# Substitutions in a minibinder against a DUF1993 protein

The target is a DUF1993 domain-containing protein from Novosphingobium: MQYADFAFTTFRNMLAMTIHLIAKAEEAGKGADLLDARLAEDMFPLARQITIVGWQVNDMLNRCAGTQFAQAEDDPRTLAEGRDYLASVGARLEGIDAGACAAEDQTIGFDLPMGIGFELTAGQYVRDWAIPQFYFHVMTIYAILRSQGVDLGKRDYVPYMMQYLKPGSTLG

The starting design is a 76-residue minibinder: MKLDKEAKKLKKEFMKLLKKLAKKKSKKLARLYLLDFAIDLEDEIKIMKDPKKKNKAIRKQFKIFIKRVKKALKKN

Backbone model:
């Protein structure tokens, strides 16, 4: 299941990265007030951004791997709660074999408010909805934290790229 | 999903503005604003169980998007 392997690797790497960002905010002495920060008045606050990141991974698992994971019912009230929530979602992901996911061409349907509904394949759902939705909120978390003075850079966003260094590469 | 009285009024206003947007600009653009609303609303309410909190969030989201559509109607 190449679509599922791609999604699982992406979510695993980026959940770990997002957990790391929250940990850096905690290390910088940021408190629960940070959870109310937002990039614009009509954008979601940090707490909800964290909730949606985990929600989207659980949704992919439930739809594509047939699991019955309960979704979050409240936003985190502390940074530690947010970090622990994402870690729990990561543990769910680690517990599932990507090979057990639905065939790429299996039909998935879901509805939004106002009578809008989608019908698409599992591959299309992952590629066109789940991953884009996930990244939107992950990047918003990064941006909120950076805007609030947490010392973040690309080293924090893609640290796993270290595993792909060419033989003989050194960073000094 | 059961809308309260104020939310129903806001929904009617929103839909009227979307119809105006479709006529003045394009049907495609109006549908994109509706999609934008639907995605944001789902993200707002999908973890809410309390009908009162849910309706408050729904009213807030309608007001935000009514403002956005009005702004889009004013652009050339």

The binder's second helix lies across a nonpolar patch formed by target Leu112, Pro113, Met114 and Ile116, then runs past target Phe44, Arg48 and Trp55 toward an acidic loop. The first helix reaches target Met114, and the third approaches target Arg38 and Asp42.

All structures here are computed, so every effect on binding is a prediction, not a measurement. Each mutant is compared with its parent, the best design so far, and only a superior mutant passes on its substitutions. Residues belong to the binder unless marked as the target's.

## Leucine 34 to tryptophan and arginine 68 to serine

Leu34, in the second helix, rests on target Met114 and Ile116, while Arg68, in the third, forms a salt bridge with target Asp42. The mutant is inferior by the score. Trp34 retains only target Ile116, and Ser68 has no steady partner. Either poorer packing or the missing charge pair could be responsible.

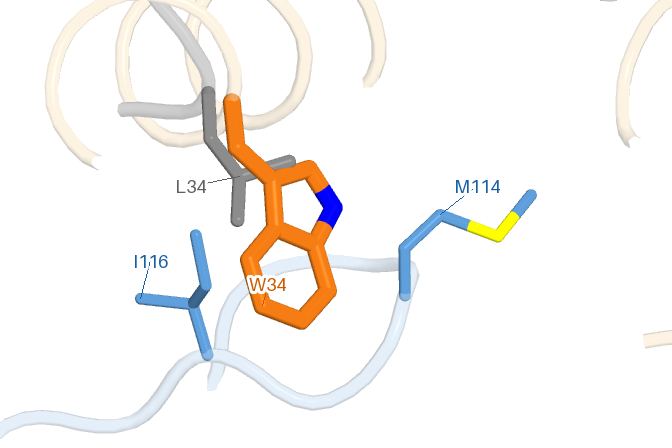
Leucine 34 (gray) to tryptophan (orange), with target Met114 and Ile116 in blue. Each close-up shows one of several predicted models, with close polar atoms joined by dashes; only those that persist from model to model count as bonds in the text.

## Lysine 60 to arginine

Lys60, in the third helix, sits near the like charge of target Arg38. This mutant is predicted to bind more tightly and becomes the parent. Arg60 faces the same positive neighbor, so the contacts do not explain the gain.

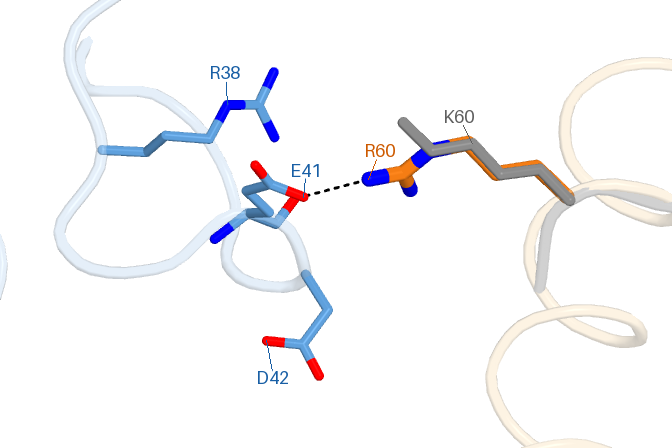
Lysine 60 to arginine, beside target Arg38, Glu41 and Asp42.

## Alanine 38 to serine and lysine 46 to histidine

Along the second helix, Ala38 touches target Leu112 and Pro113, and Lys46 lies against target Trp55. Predicted binding is weaker. Both replacements keep those partners, and Ser38 hydrogen-bonds to the backbone of target Pro113, but Ile47 loses target Thr51. A hydroxyl may be costly in a nonpolar patch, though neither substitution is tested alone.

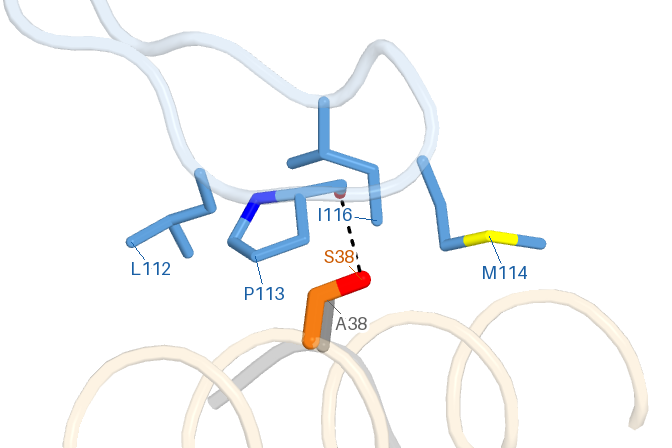
Alanine 38 to serine, near target Leu112 and Pro113.

## Alanine 38 to leucine

Here leucine replaces the small Ala38 beside target Leu112 and Pro113. By the score, the mutant is inferior. Leu38 additionally reaches target Met114 and Ile116, but Leu34 loses target Met114. The extra bulk may compete with a neighbor for the same surface.

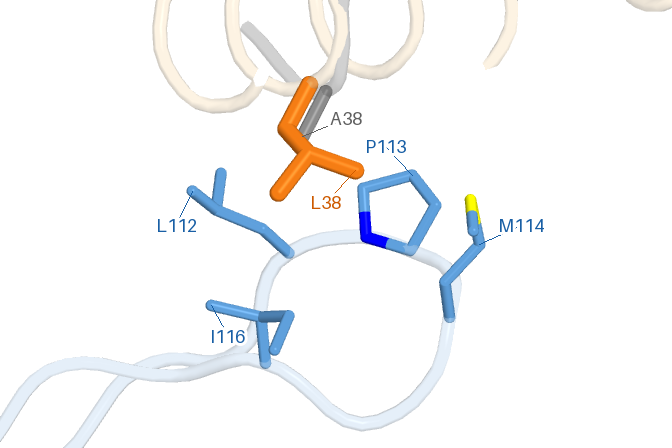
Alanine 38 to leucine, among target Leu112, Pro113, Met114 and Ile116.

## Isoleucine 64 to aspartate

Ile64, in the third helix, leans on target Asp42. The mutant is expected to bind more weakly. Asp64 keeps the contact, which probably puts two negative charges unfavorably close.

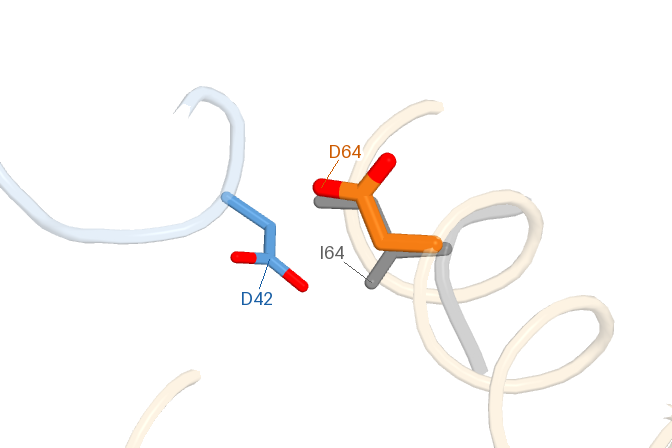
Isoleucine 64 to aspartate, beside target Asp42.

## Lysine 46 to tyrosine

An aromatic ring takes the place of Lys46 against target Trp55. The result is inferior by the score. Tyr46 touches target Trp55 and Gln71, while Ile47 gains target Trp55 but loses target Arg48, Thr51 and Asp74. The ring seems to unseat its neighbor.

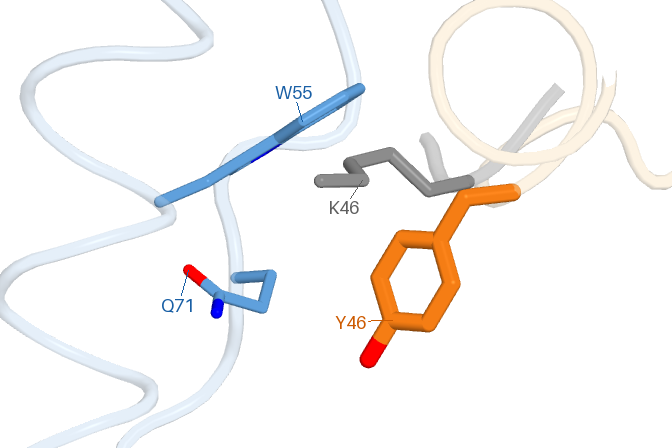
Lysine 46 to tyrosine, with target Trp55 and Gln71.

## Leucine 41 to alanine and glutamate 44 to leucine

In the second helix, Leu41 meets target Pro113, while Glu44 touches target Phe44 and shares a backbone hydrogen bond with target Arg48. Together the substitutions weaken predicted binding. Both packing contacts survive, but the hydrogen bond disappears and Ile47 loses target Ala72 and Glu73. These losses may outweigh new packing elsewhere.

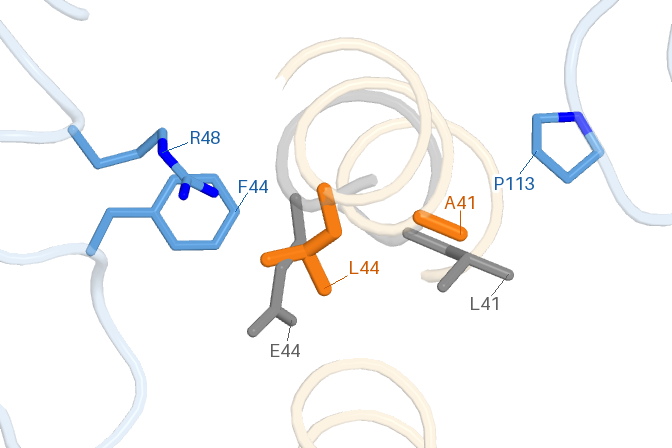
Leucine 41 to alanine and glutamate 44 to leucine, with target Phe44, Arg48 and Pro113.

## Isoleucine 64 to proline

Proline now replaces Ile64 next to target Asp42. This mutant is far inferior by the score. Pro64 still touches that aspartate, so the likely cost is in the backbone: proline lacks the amide hydrogen that a helix uses for bonding.

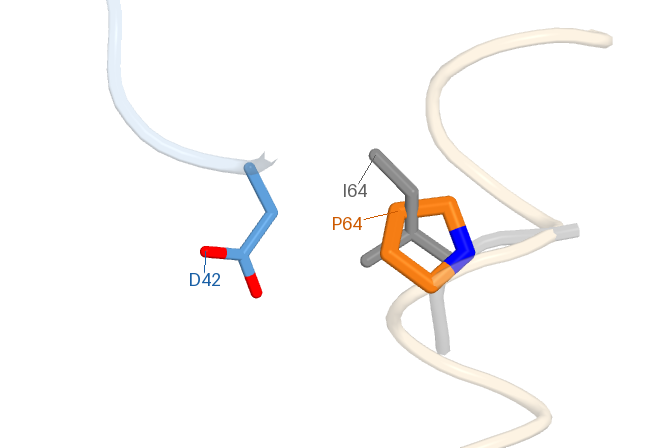
Isoleucine 64 to proline, beside target Asp42.

## Phenylalanine 37 to arginine and lysine 46 to asparagine

Phe37, in the second helix, contacts target Met114, and Lys46 contacts target Trp55. The mutant is superior by the score, and both substitutions carry forward. Arg37 keeps target Met114, while Asn46 only grazes target Ala72 and Glu73. Phe14 and Leu41 gain target Met114 as Lys11 leaves it, and Asp40 gains target Phe44. This repacking may explain the benefit, which cannot be assigned to either substitution alone.

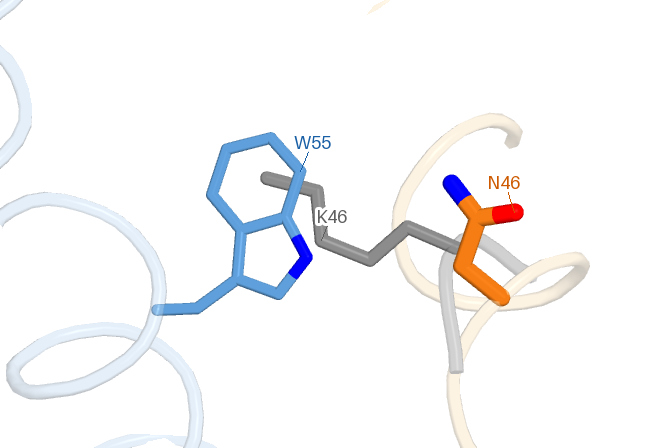
Lysine 46 to asparagine, with target Trp55.

## Asparagine 46 to lysine and arginine 60 to lysine

Asn46 makes little contact, whereas Arg60 in this parent rests on target Glu41 and hydrogen-bonds to its backbone. With both lysines restored, the design is predicted to bind more weakly. Lys46 regains target Trp55, but Lys60 lacks the hydrogen bond. That loss fits arginine's earlier advantage, although position 46 may contribute too.

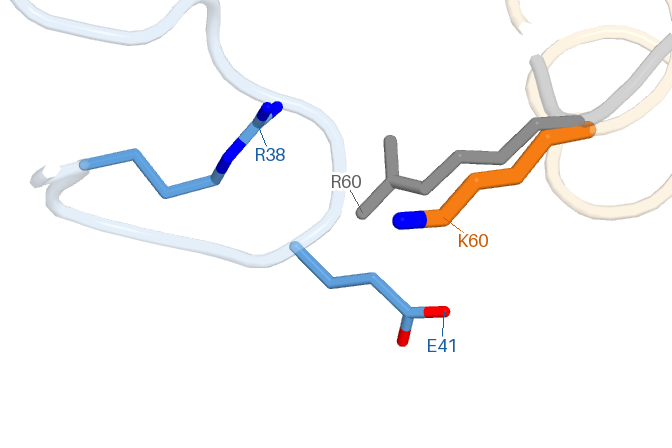
Arginine 60 to lysine, near target Arg38 and Glu41.

## Isoleucine 47 to aspartate

Ile47 ends the second helix, nestled among target Arg48, Thr51 and Asp74, with a backbone hydrogen bond to the arginine. The mutant is far inferior by the score. It cannot be placed reliably on the target, so its contacts are unknown. Plausibly, aspartate removes nonpolar packing and repels the acidic loop.

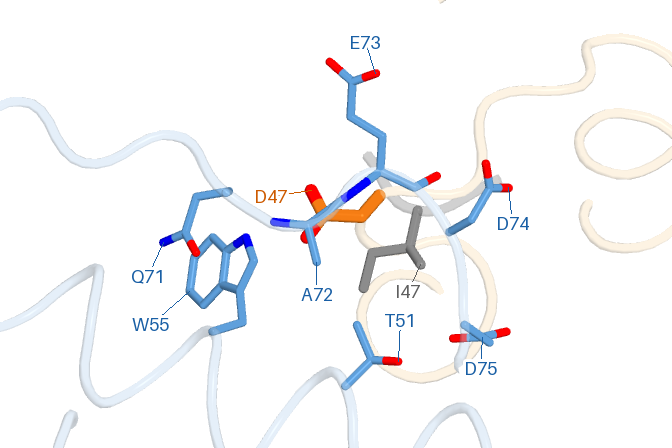
Isoleucine 47 to aspartate, overlaid on the parent's pose, near target Thr51, Glu73 and Asp74.

## Leucine 34 to phenylalanine

Leu34, against target Met114 and Ile116, is changed alone this time. Modeled binding is weaker. Phe34 keeps both partners, but Phe14 loses target Met114. As with tryptophan, a larger ring may fit this shared surface less well than leucine.

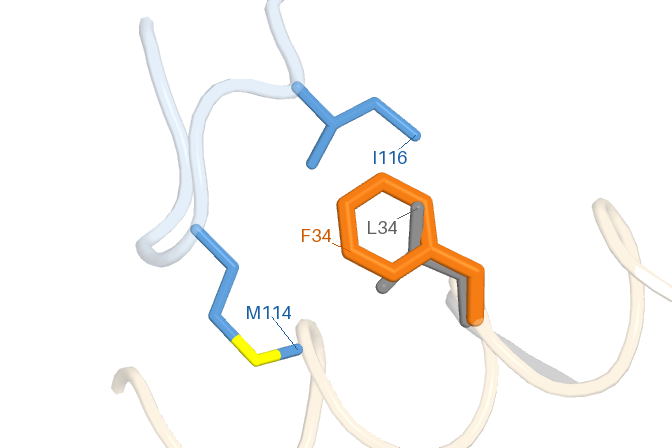
Leucine 34 to phenylalanine, with target Met114 and Ile116.

## Phenylalanine 14 to aspartate

Phe14 reaches target Met114 from the first helix. The mutant is predicted to bind much more weakly. Asp14 makes no lasting target contact, and distant Ile47, Met48 and Lys49 lose backbone hydrogen bonds to the target. This suggests that the ring helps position the binder as a whole.

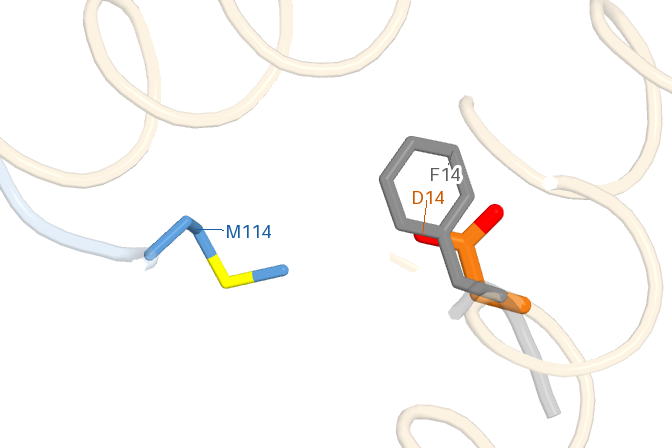
Phenylalanine 14 to aspartate, with target Met114.

## Isoleucine 47 to glycine and methionine 48 to isoleucine

Ile47 contacts target Arg48, Thr51 and Asp74, and Met48, in the following loop, bonds backbone to backbone with target Glu73. By the score, this mutant is greatly inferior. Both new residues merely brush the target, and Phe14, Leu35 and Asp40 lose packing. The result fits a need for nonpolar bulk at position 47, though Ile48 may share the blame.

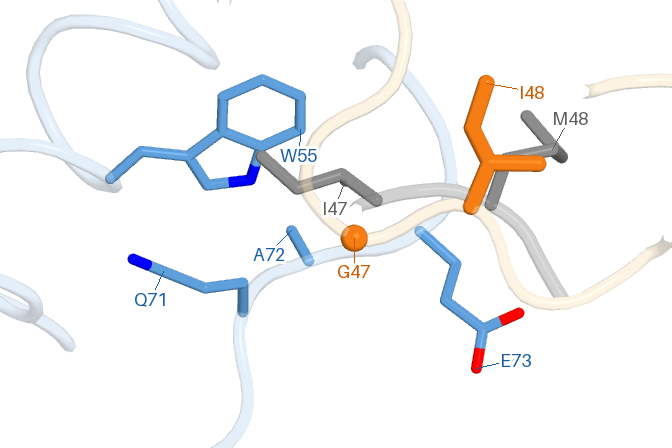
Isoleucine 47 to glycine and methionine 48 to isoleucine, with the parent overlaid on the new pose, near target Trp55 and Glu73.

## Aspartate 43 to tyrosine

Asp43, in the second helix, lies against target Phe44 and Ile52. Tighter binding is predicted, and the mutant becomes the parent. Tyr43 keeps both partners, adds target Trp55 and hydrogen-bonds to target Gln133. Its ring probably suits these nonpolar surroundings better than a charge, while its hydroxyl finds a polar partner.

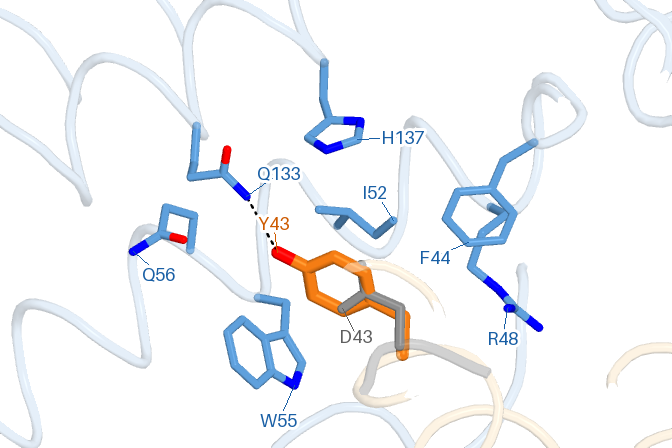
Aspartate 43 to tyrosine, among target Phe44, Ile52, Trp55 and Gln133.

## Methionine 15 to phenylalanine and glutamate 42 to aspartate

Met15, in the first helix, scarcely reaches target Met114, while Glu42, in the second, rests on target Leu112 and Pro113. The mutant is far inferior by the score. Phe15 now presses against target Met114 and the binder's Asp42 keeps its partners, but Met48, Lys49 and Gln61 lose hydrogen bonds to the target. Either the added bulk or aspartate's lower helix propensity might shift the binder.

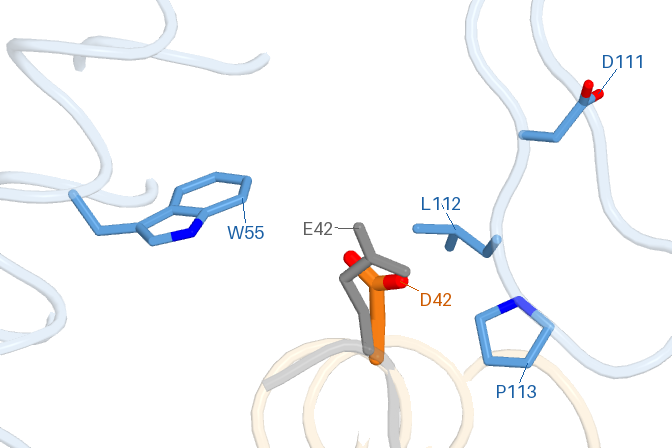
Glutamate 42 to aspartate, with target Trp55, Asp111, Leu112 and Pro113.

## Glutamate 44 to serine

Glu44 lies against the ring of target Phe44. The mutant is expected to bind far more weakly. Ser44 only skims target Phe44 and Arg48, Arg37 leaves target Met114, and backbone hydrogen bonds to target Glu73 and Asp74 are lost. Since the Leu44 double mutant is also inferior, both glutamate's reach and its charge near target Arg48 may matter.

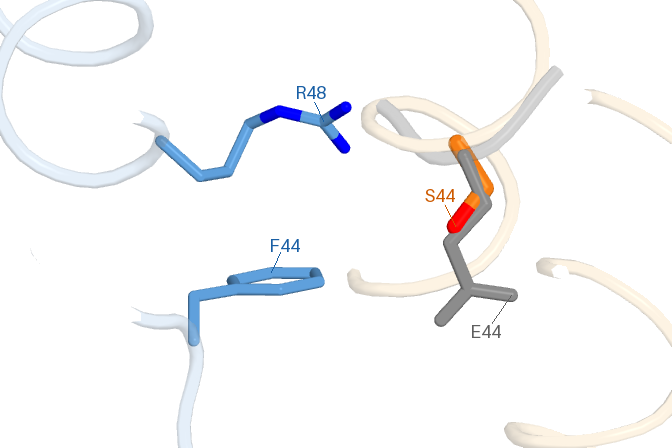
Glutamate 44 to serine, beside target Phe44 and Arg48.

## The final design and the target's preferences

The best design combines phenylalanine 37 to arginine, aspartate 43 to tyrosine, lysine 46 to asparagine and lysine 60 to arginine. It is far superior to the start by the score, and its interface is predicted with confidence.

Final sequence: MKLDKEAKKLKKEFMKLLKKLAKKKSKKLARLYLLDRAIDLEYEINIMKDPKKKNKAIRRQFKIFIKRVKKALKKN

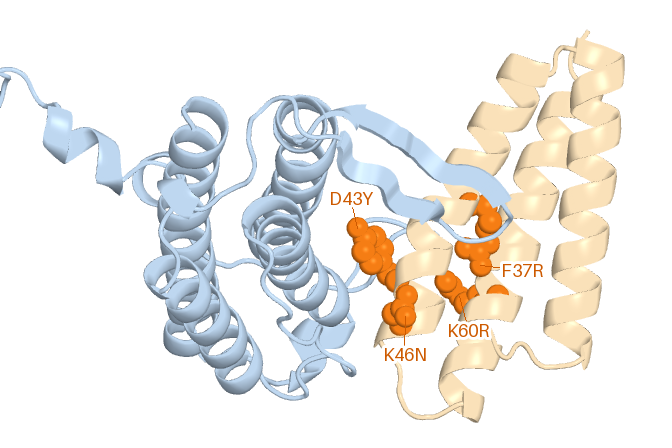
The final complex, with the target pale blue, the binder pale orange and the substituted side chains as orange spheres.

The predictions favor nonpolar side chains of matched size over target Leu112 to Ile116: aromatic Phe14, medium Leu34 and small Ala38. Farther along, they favor a hydrogen-bonding ring at 43, glutamate at 44 and nonpolar bulk at 47, followed by a loop whose backbone bonds to target Glu73 and Asp74. Arginine is preferred to lysine at 60, while Arg37 and Asn46 are supported as a pair.

The predictions argue against extra bulk at 34 or 38, tyrosine at 46, serine at 44, proline at 64, and aspartate at 14, 47 or 64. New contacts appear most useful when they leave the neighboring packing intact.